The target was a STAS/SEC14 domain-containing protein from Thermonema.

Target sequence: MEKLAENRFMEMWYDYPNETIHFLYKPGVTAEMTDEDFKENLNLYADWAERLQAKRLFVDNRHMQFTISPELQKWVATDIYTRINTIEEIAILLSSDVFAEVATEQALEEIIQVKHLIRVHYFDNKEEAFAWLQGSNSTSAP

Starting minibinder: MSEAELEEVAEELEDYLRRSRNLSSVSRRIIRELIEMLRDPNPKDPEYLVAFSRDYLERLKAKE

Here is the predicted structure of the unmutated complex.
């Protein structure tokens, strides 16, 4: 994979064969994120998803301890996902923080209301998430 | 507010988990984790936990 970006809270990588952005939250720091940090991260993701015409997003949320507010959940749907027209599938590797986990689910529910065809799946382990993405990619690619 | 209210909410979540036929595996796991937290002998921020758990349960019921 090729590294697209990195900051204090996250890394982004691109898997060219699978046209998948990997968004990886870093351990030990995400409880310190602000709303502005979250928006910056999502704008960076949107910029790269547009540039690459990415088809899939994988989010490693295992270290996510930031709880996305209801306002931010709606902001993602209205401001980020209106910019991105190529994402077909989103896979989330779930956080161990139950509050961050629920907030992530709620944000994805807002996204689906504006992007009805996006398929979302949640995983408890990385191997299952990766296998699901590979299975979907294999099915889509003749 | 305290131990009795924590247990009351835990019981409501447990009853819902038992009765609901339409919960995803993720929602079932979240409910189980909330129950464990509500029944922890030393819960962190119990007022927030109660409020969060009640709100989550209301949102689940609204989807039925």
């Amino acid at each position: 994979m090729e590294k697209l970006a990195e900051n204090r809270f996250m890394e982004m990588w691109y898997d060219y064969p699978n046209e998948t952005i990997h968004f990886l939250y870093k351990p030990g720091v995400t409880a310190e994120m602000t709303d502005e940090d979250f928006k910056e991260n999502l704008n960076l993701y949107a910029d790269w998803a547009e540039r690459l015409q990415a088809k899939r997003l994988f989010v490693d949320n295992r270290h996510m301890q930031f709880t996305i507010s209801p306002e931010l959940q709606k902001w993602v749907a209205t401001d980020i996902y209106t910019r991105i027209n190529t994402i077909e599938e989103i896979a989330i590797l779930l956080s161990s923080d139950v509050f961050a986990e629920v907030a992530t689910e709620q944000a994805l529910e807002e996204i689906i209301q504006v992007k009805h065809l996006i398929r979302v799946h949640y995983f408890d382990n990385k191997e299952e998430a990766f296998a699901w993405l590979q299975g979907s990619n294999s099915t889509s690619a003749p | 507010m305290s131990e009795a209210e924590l247990e009351e909410v835990a019981e409501e979540l447990e009853d819902y988990l038992r009765r609901s036929r339409n919960l995803s595996s993720v929602s079932r796991r979240i409910i189980r984790e909330l129950i464990e937290m509500l029944r922890d002998p030393n819960p962190k921020d119990p007022e927030y936990l109660v409020a969060f758990s009640r709100d989550y349960l209301e949102r689940l019921k609204a989807k039925e």

All structures and effects on binding described here were predicted by computer, and none was measured.

The first variant, Val26Arg + Leu34Met + Leu49Lys, was predicted to boost binding. In the binder's second helix, Val26 had rested against target Leu94 and Tyr122, whereas arginine formed salt bridges with target Glu101 and Glu105, a natural match for its positive charge. Met34, on the same helix, kept leucine's contact with target Val98 and also reached Phe99. In the third helix, Lys49 lay against target Phe99 as leucine had.

Elsewhere, binder Leu38 gained a contact with target Phe99, while binder Arg29 lost its salt bridge to target Asp124. No single substitution could be credited, and all three were carried forward in the incumbent, the best design so far.

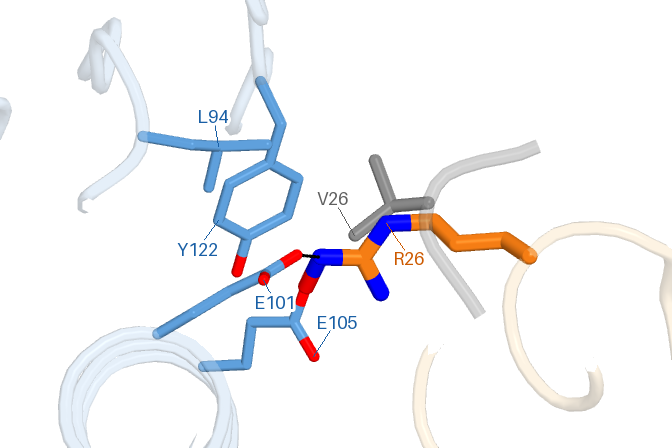
Val26Arg, with the old side chain in gray, the new one in orange, and target Leu94, Glu101, Glu105 and Tyr122 in blue. Each close-up shows one of several predicted models, with close polar atoms joined by dashes; some don't hold up in repeat predictions, and the text doesn't count them.

With Lys49Arg + Phe52Val, predicted affinity rose sharply. Arg49 stayed against target Phe99. Further along the third helix, Phe52 had touched target Thr67, Phe99, Val102, Ala103 and Gln106. The smaller valine kept the hydrophobic partners among these and had a backbone hydrogen bond to Gln106. Binder Tyr48 also gained a hydrogen bond to target Asp35, and binder Lys44 met target Ala31. Removing the ring may have let the helix settle more comfortably, though the arginine could have contributed too. Both substitutions joined the incumbent.

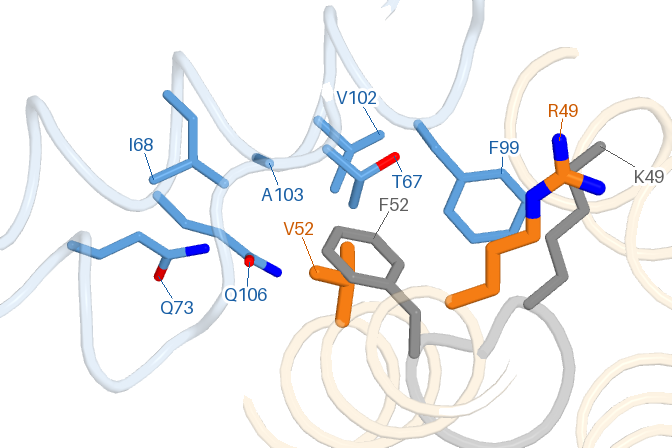
Lys49Arg + Phe52Val, with target residues including Phe99, Val102, Ala103 and Gln106.

Asp55Lys, made alone, sent computed binding up. The aspartate, in the third helix, had simply leaned on target Gln106. Lysine kept that contact, lay against target Pro70, and formed a hydrogen bond with Gln73 and a salt bridge with Glu110. A long, positive side chain probably suited this acidic neighborhood better than a short, negative one. Lys55 was kept.

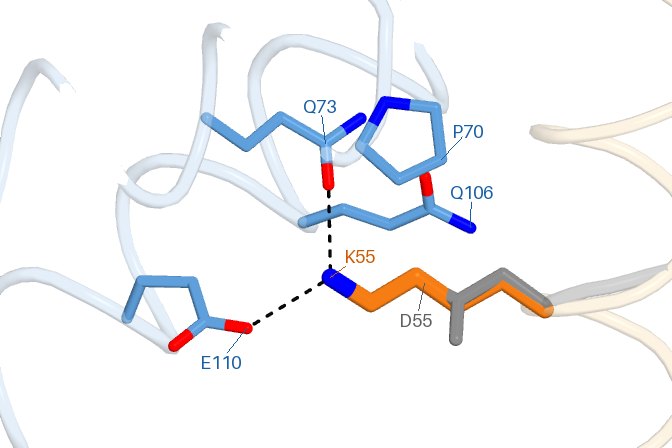
Asp55Lys beside target Pro70, Gln73, Gln106 and Glu110.

Arg49Lys + Val52Met ranked far worse than the incumbent. Lys49 still touched target Phe99, while Met52 exchanged valine's contact with target Val102 for one with Pro70. Binder Tyr48 moved its hydrogen bond from target Asp35 to the backbone of Ile68, and binder Lys44 left target Ala31. These shifts suggested that the longer methionine had nudged the binder out of place, although its effect could not be separated from the loss of Arg49. Neither substitution was kept.

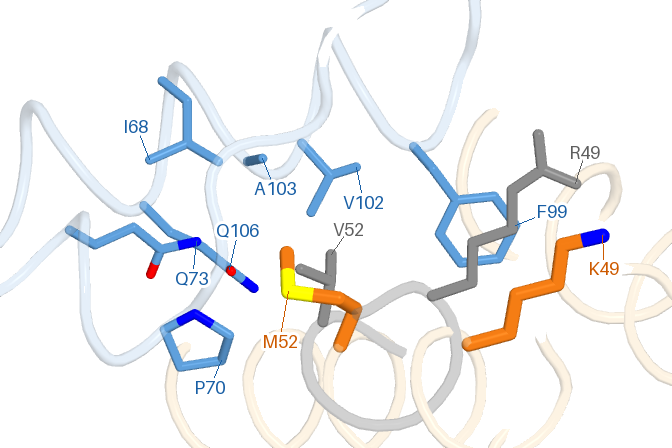
Arg49Lys + Val52Met, with target residues including Pro70, Phe99, Val102 and Ala103.

The predicted effect of Ile30Val + Met34Tyr + Lys55Phe was strongly negative, and the incumbent stayed. The variant could not be placed reliably on the target, so its contacts were unknown. Previously, binder Ile30 and Met34 had together covered target Val98, Phe99 and Val102, and resizing them may have spoiled that fit. Phenylalanine also had no way to reproduce the polar bonds from binder Lys55 to target Gln73 and Glu110.

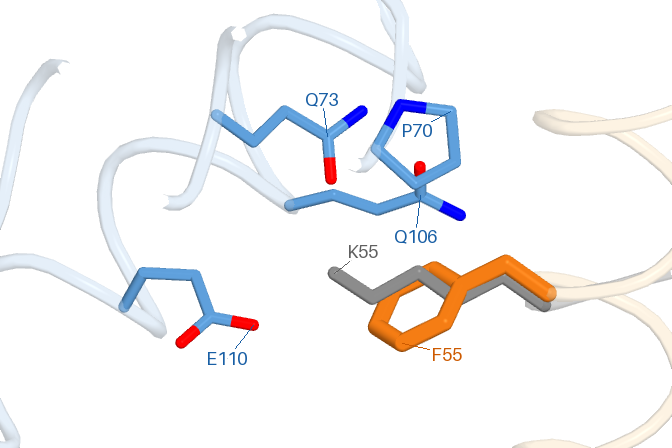
Lys55Phe, with the variant laid onto the incumbent's pose, near target Pro70, Gln73, Gln106 and Glu110.

Arg26Met + Ile30Phe was predicted to diminish binding. Methionine gave up the salt bridges to target Glu101 and Glu105 and found no lasting partner. Phe30 kept isoleucine's contacts with target Val98 and Val102 and also pressed on Glu101, which lost its salt bridge to binder Arg29. Leaving these glutamates without positive partners was a plausible cause of the drop, as was crowding by the new ring. The pair was discarded.

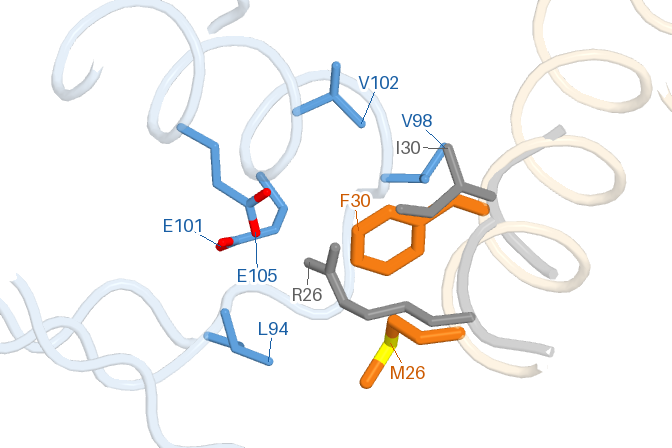
Arg26Met + Ile30Phe opposite target Leu94, Val98, Glu101, Val102 and Glu105.

For Met34Leu + Leu38Tyr + Arg59Lys, computed binding went down steeply. Yet Leu34 still touched target Val98 and Phe99, Tyr38 met Phe99 as leucine had, and Lys59 preserved the salt bridge to target Glu109. The only loss was between binder Val52 and target Phe99. The bulkier tyrosine might have disturbed the packing there, but the contacts did not explain so large a fall. The incumbent was unchanged.

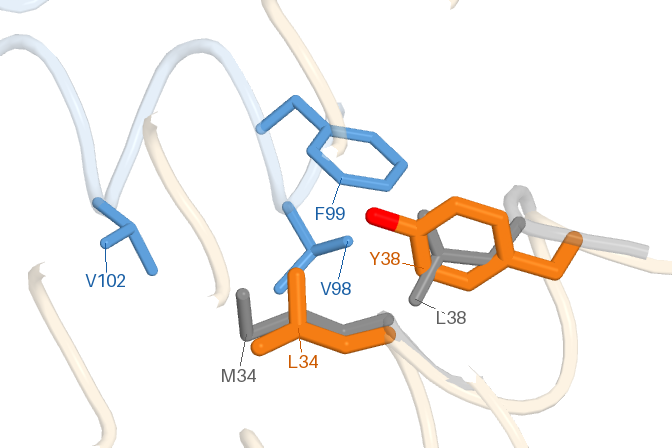
Met34Leu + Leu38Tyr around target Val98, Phe99 and Val102.

Lys44Asn left predicted affinity about where it was. From its loop in the binder, lysine had rested on target Ala31, which the shorter asparagine only grazed. Binder Met37 and Val52 picked up contacts with target Val98 and Thr67, respectively. The loop contact seemed to matter little, and the incumbent retained Lys44.

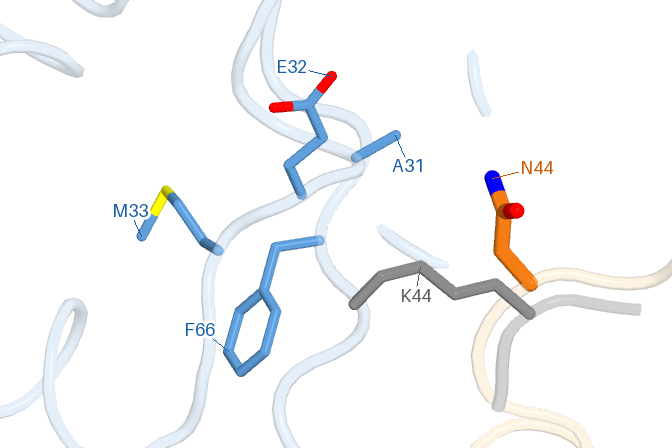
Lys44Asn near target Ala31, Glu32, Met33 and Phe66.

Glu36Ala + Met37Lys + Tyr48Leu ranked roughly level with the incumbent. Binder position 36 had no consistent target partner before or after. Lys37 kept methionine's contact with target Phe99 and added Val98, presumably through the hydrocarbon part of its side chain. Leu48 stayed against target Thr67 and Ser69 but lost the hydrogen bond to Asp35. Either that bond was worth little or the other changes offset its loss. The variant was not adopted.

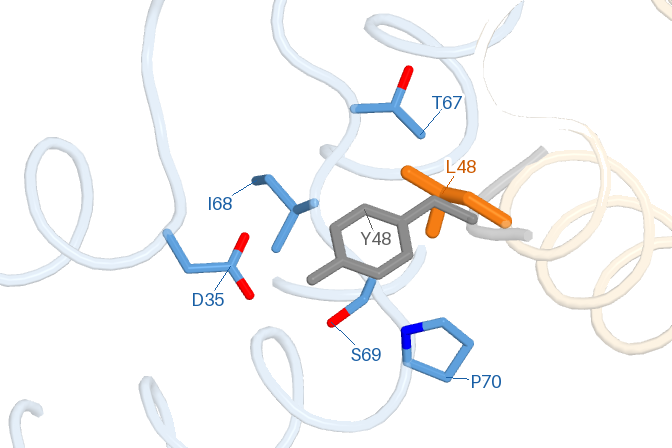
Tyr48Leu with target Asp35, Thr67, Ile68, Ser69 and Pro70.

Tyr48Pro had an essentially neutral predicted effect. Like leucine, proline kept the contacts with target Thr67 and Ser69 and gave up those with Asp35. Because this substitution came alone, it was clearer evidence that neither the aromatic ring nor its hydrogen bond was essential. Tyr48 remained in the incumbent.

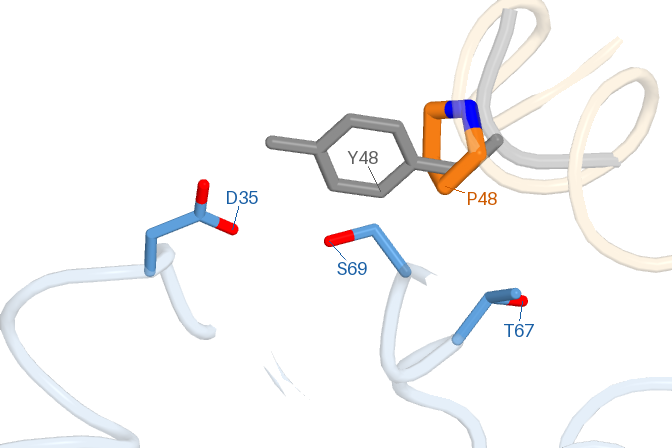
Tyr48Pro beside target Asp35, Thr67 and Ser69.

With Arg59Trp, computed binding hardly moved. Arginine, late in the binder's third helix, had formed a salt bridge with target Glu109, whereas tryptophan made no persistent contact. Salt bridges exposed to water often contribute little, which may have been the case here. The substitution was set aside.

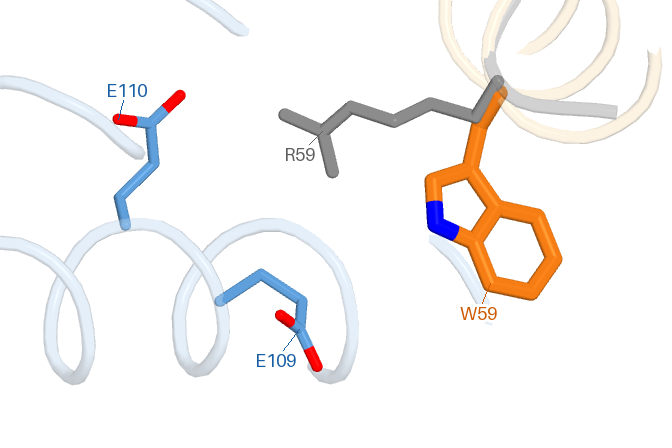
Arg59Trp near target Glu109 and Glu110.

Leu38Ile + Val52Phe made predicted affinity fall heavily and was rejected. In the incumbent, both positions had touched target Phe99, with binder Val52 also meeting target Val102 and Ala103. The variant gave no trustworthy bound arrangement to compare. Restoring the large ring was a reasonable suspect, but isoleucine's different branching could also have hurt.

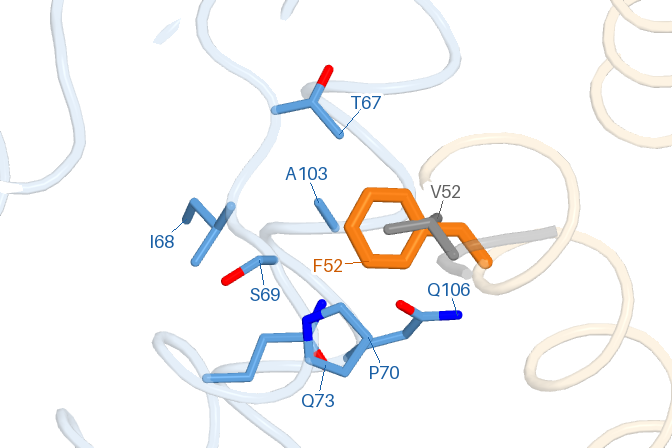
Val52Phe, with target residues including Thr67, Pro70, Gln73, Ala103 and Gln106.

Val52Phe + Ser53Ala also ranked far worse. Binder position 53 only brushed target Phe99, whether as serine or alanine. Phe52 lay against target Phe99, Val102, Ala103 and Gln106, but the backbone hydrogen bond to Gln106 was gone. Nearby, binder Tyr48 parted from target Asp35, and binder Ala51 from target Pro70. The likeliest reading was that the ring propped this stretch of helix away from the target, although it was not tested alone. The incumbent held.

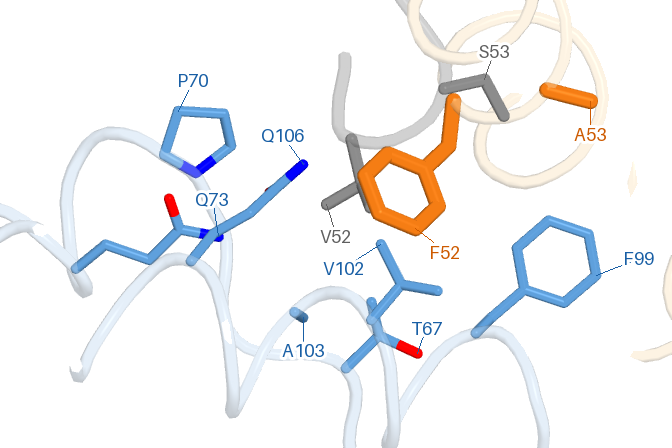
Val52Phe + Ser53Ala, with target residues including Pro70, Phe99, Val102, Ala103 and Gln106.

Tyr48Gln + Val52Tyr was predicted to diminish binding greatly. Gln48 lost tyrosine's hold on target Asp35 and Ser69 and only skimmed Thr67. Tyr52 reached target Thr67 and Pro70 and hydrogen-bonded to the backbone of Ile68 and Ser69, but lost valine's links to Val102 and Gln106. Binder Ala51 again left target Pro70. Since binder position 48 had tolerated other changes, bulk at 52 seemed the more probable cause, despite the new hydrogen bonds. Both substitutions were dropped.

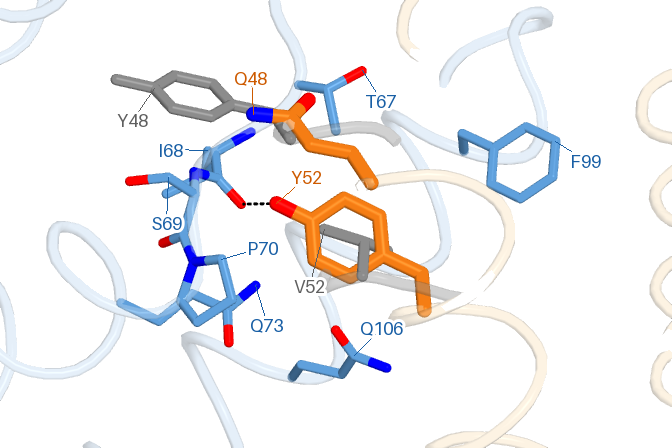
Tyr48Gln + Val52Tyr, with target residues including Thr67, Ile68, Ser69 and Pro70.

Arg59Ala made no appreciable difference to predicted affinity and was not retained. Alanine lost the salt bridge to target Glu109 and put nothing in its place. With a tiny side chain now faring much like tryptophan, that bridge appeared dispensable.

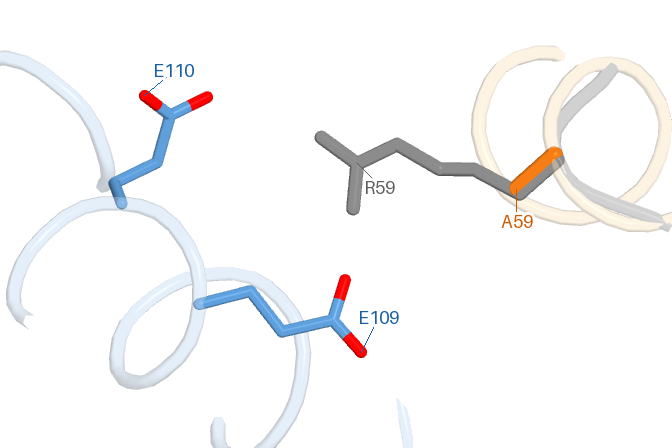
Arg59Ala near target Glu109 and Glu110.

For Arg26Trp + Met34Trp, the predicted effect was large and negative, leaving the incumbent in place. The binder's position was too uncertain for new contacts to be read. Trp26 lacked the charge that had paired arginine with target Glu101 and Glu105, and Trp34 may have been too big for methionine's place against target Val98 and Phe99. Either or both could have been responsible.

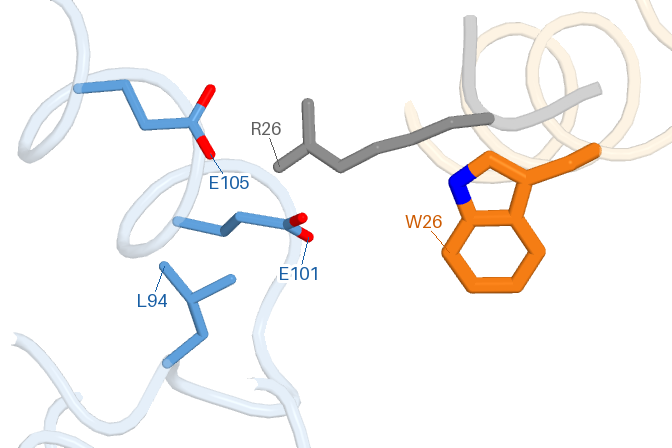
Arg26Trp, with the variant laid onto the incumbent's pose, near target Leu94, Glu101 and Glu105.

The best design overall carried Val26Arg + Leu34Met + Leu49Arg + Phe52Val + Asp55Lys. It ranked far better than the starting minibinder, and its interface was predicted with confidence.

Final minibinder: MSEAELEEVAEELEDYLRRSRNLSSRSRRIIREMIEMLRDPNPKDPEYRVAVSRKYLERLKAKE

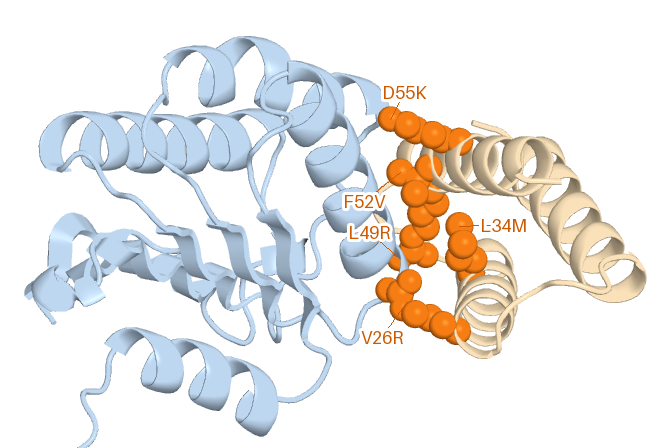
The whole final complex, with the target in pale blue, the binder in pale orange, and side chains that differ from the start as orange spheres.

Taken together, the predictions favored a binder that covered the target's hydrophobic patch of Val98, Phe99, Val102 and Ala103 without crowding it. Binder Ile30, Met34, Met37, Leu38, Arg49, Val52 and Tyr56 supplied that cover. A compact side chain such as valine looked best at 52, since every variant replacing it with methionine, phenylalanine or tyrosine ranked far worse, though always alongside another substitution.

Around this core, the predictions favored long, positive side chains facing the target's acids: binder Lys55 toward target Glu110 and neighboring Gln73, the only gain traced to a single substitution, and probably binder Arg26 toward target Glu101 and Glu105. Binder positions 44, 48 and 59 were more forgiving. The changes to avoid were added bulk at binder position 52 and, more tentatively, aromatic rings at 30, 34 or 38 and loss of the positive charge at 26 or 55.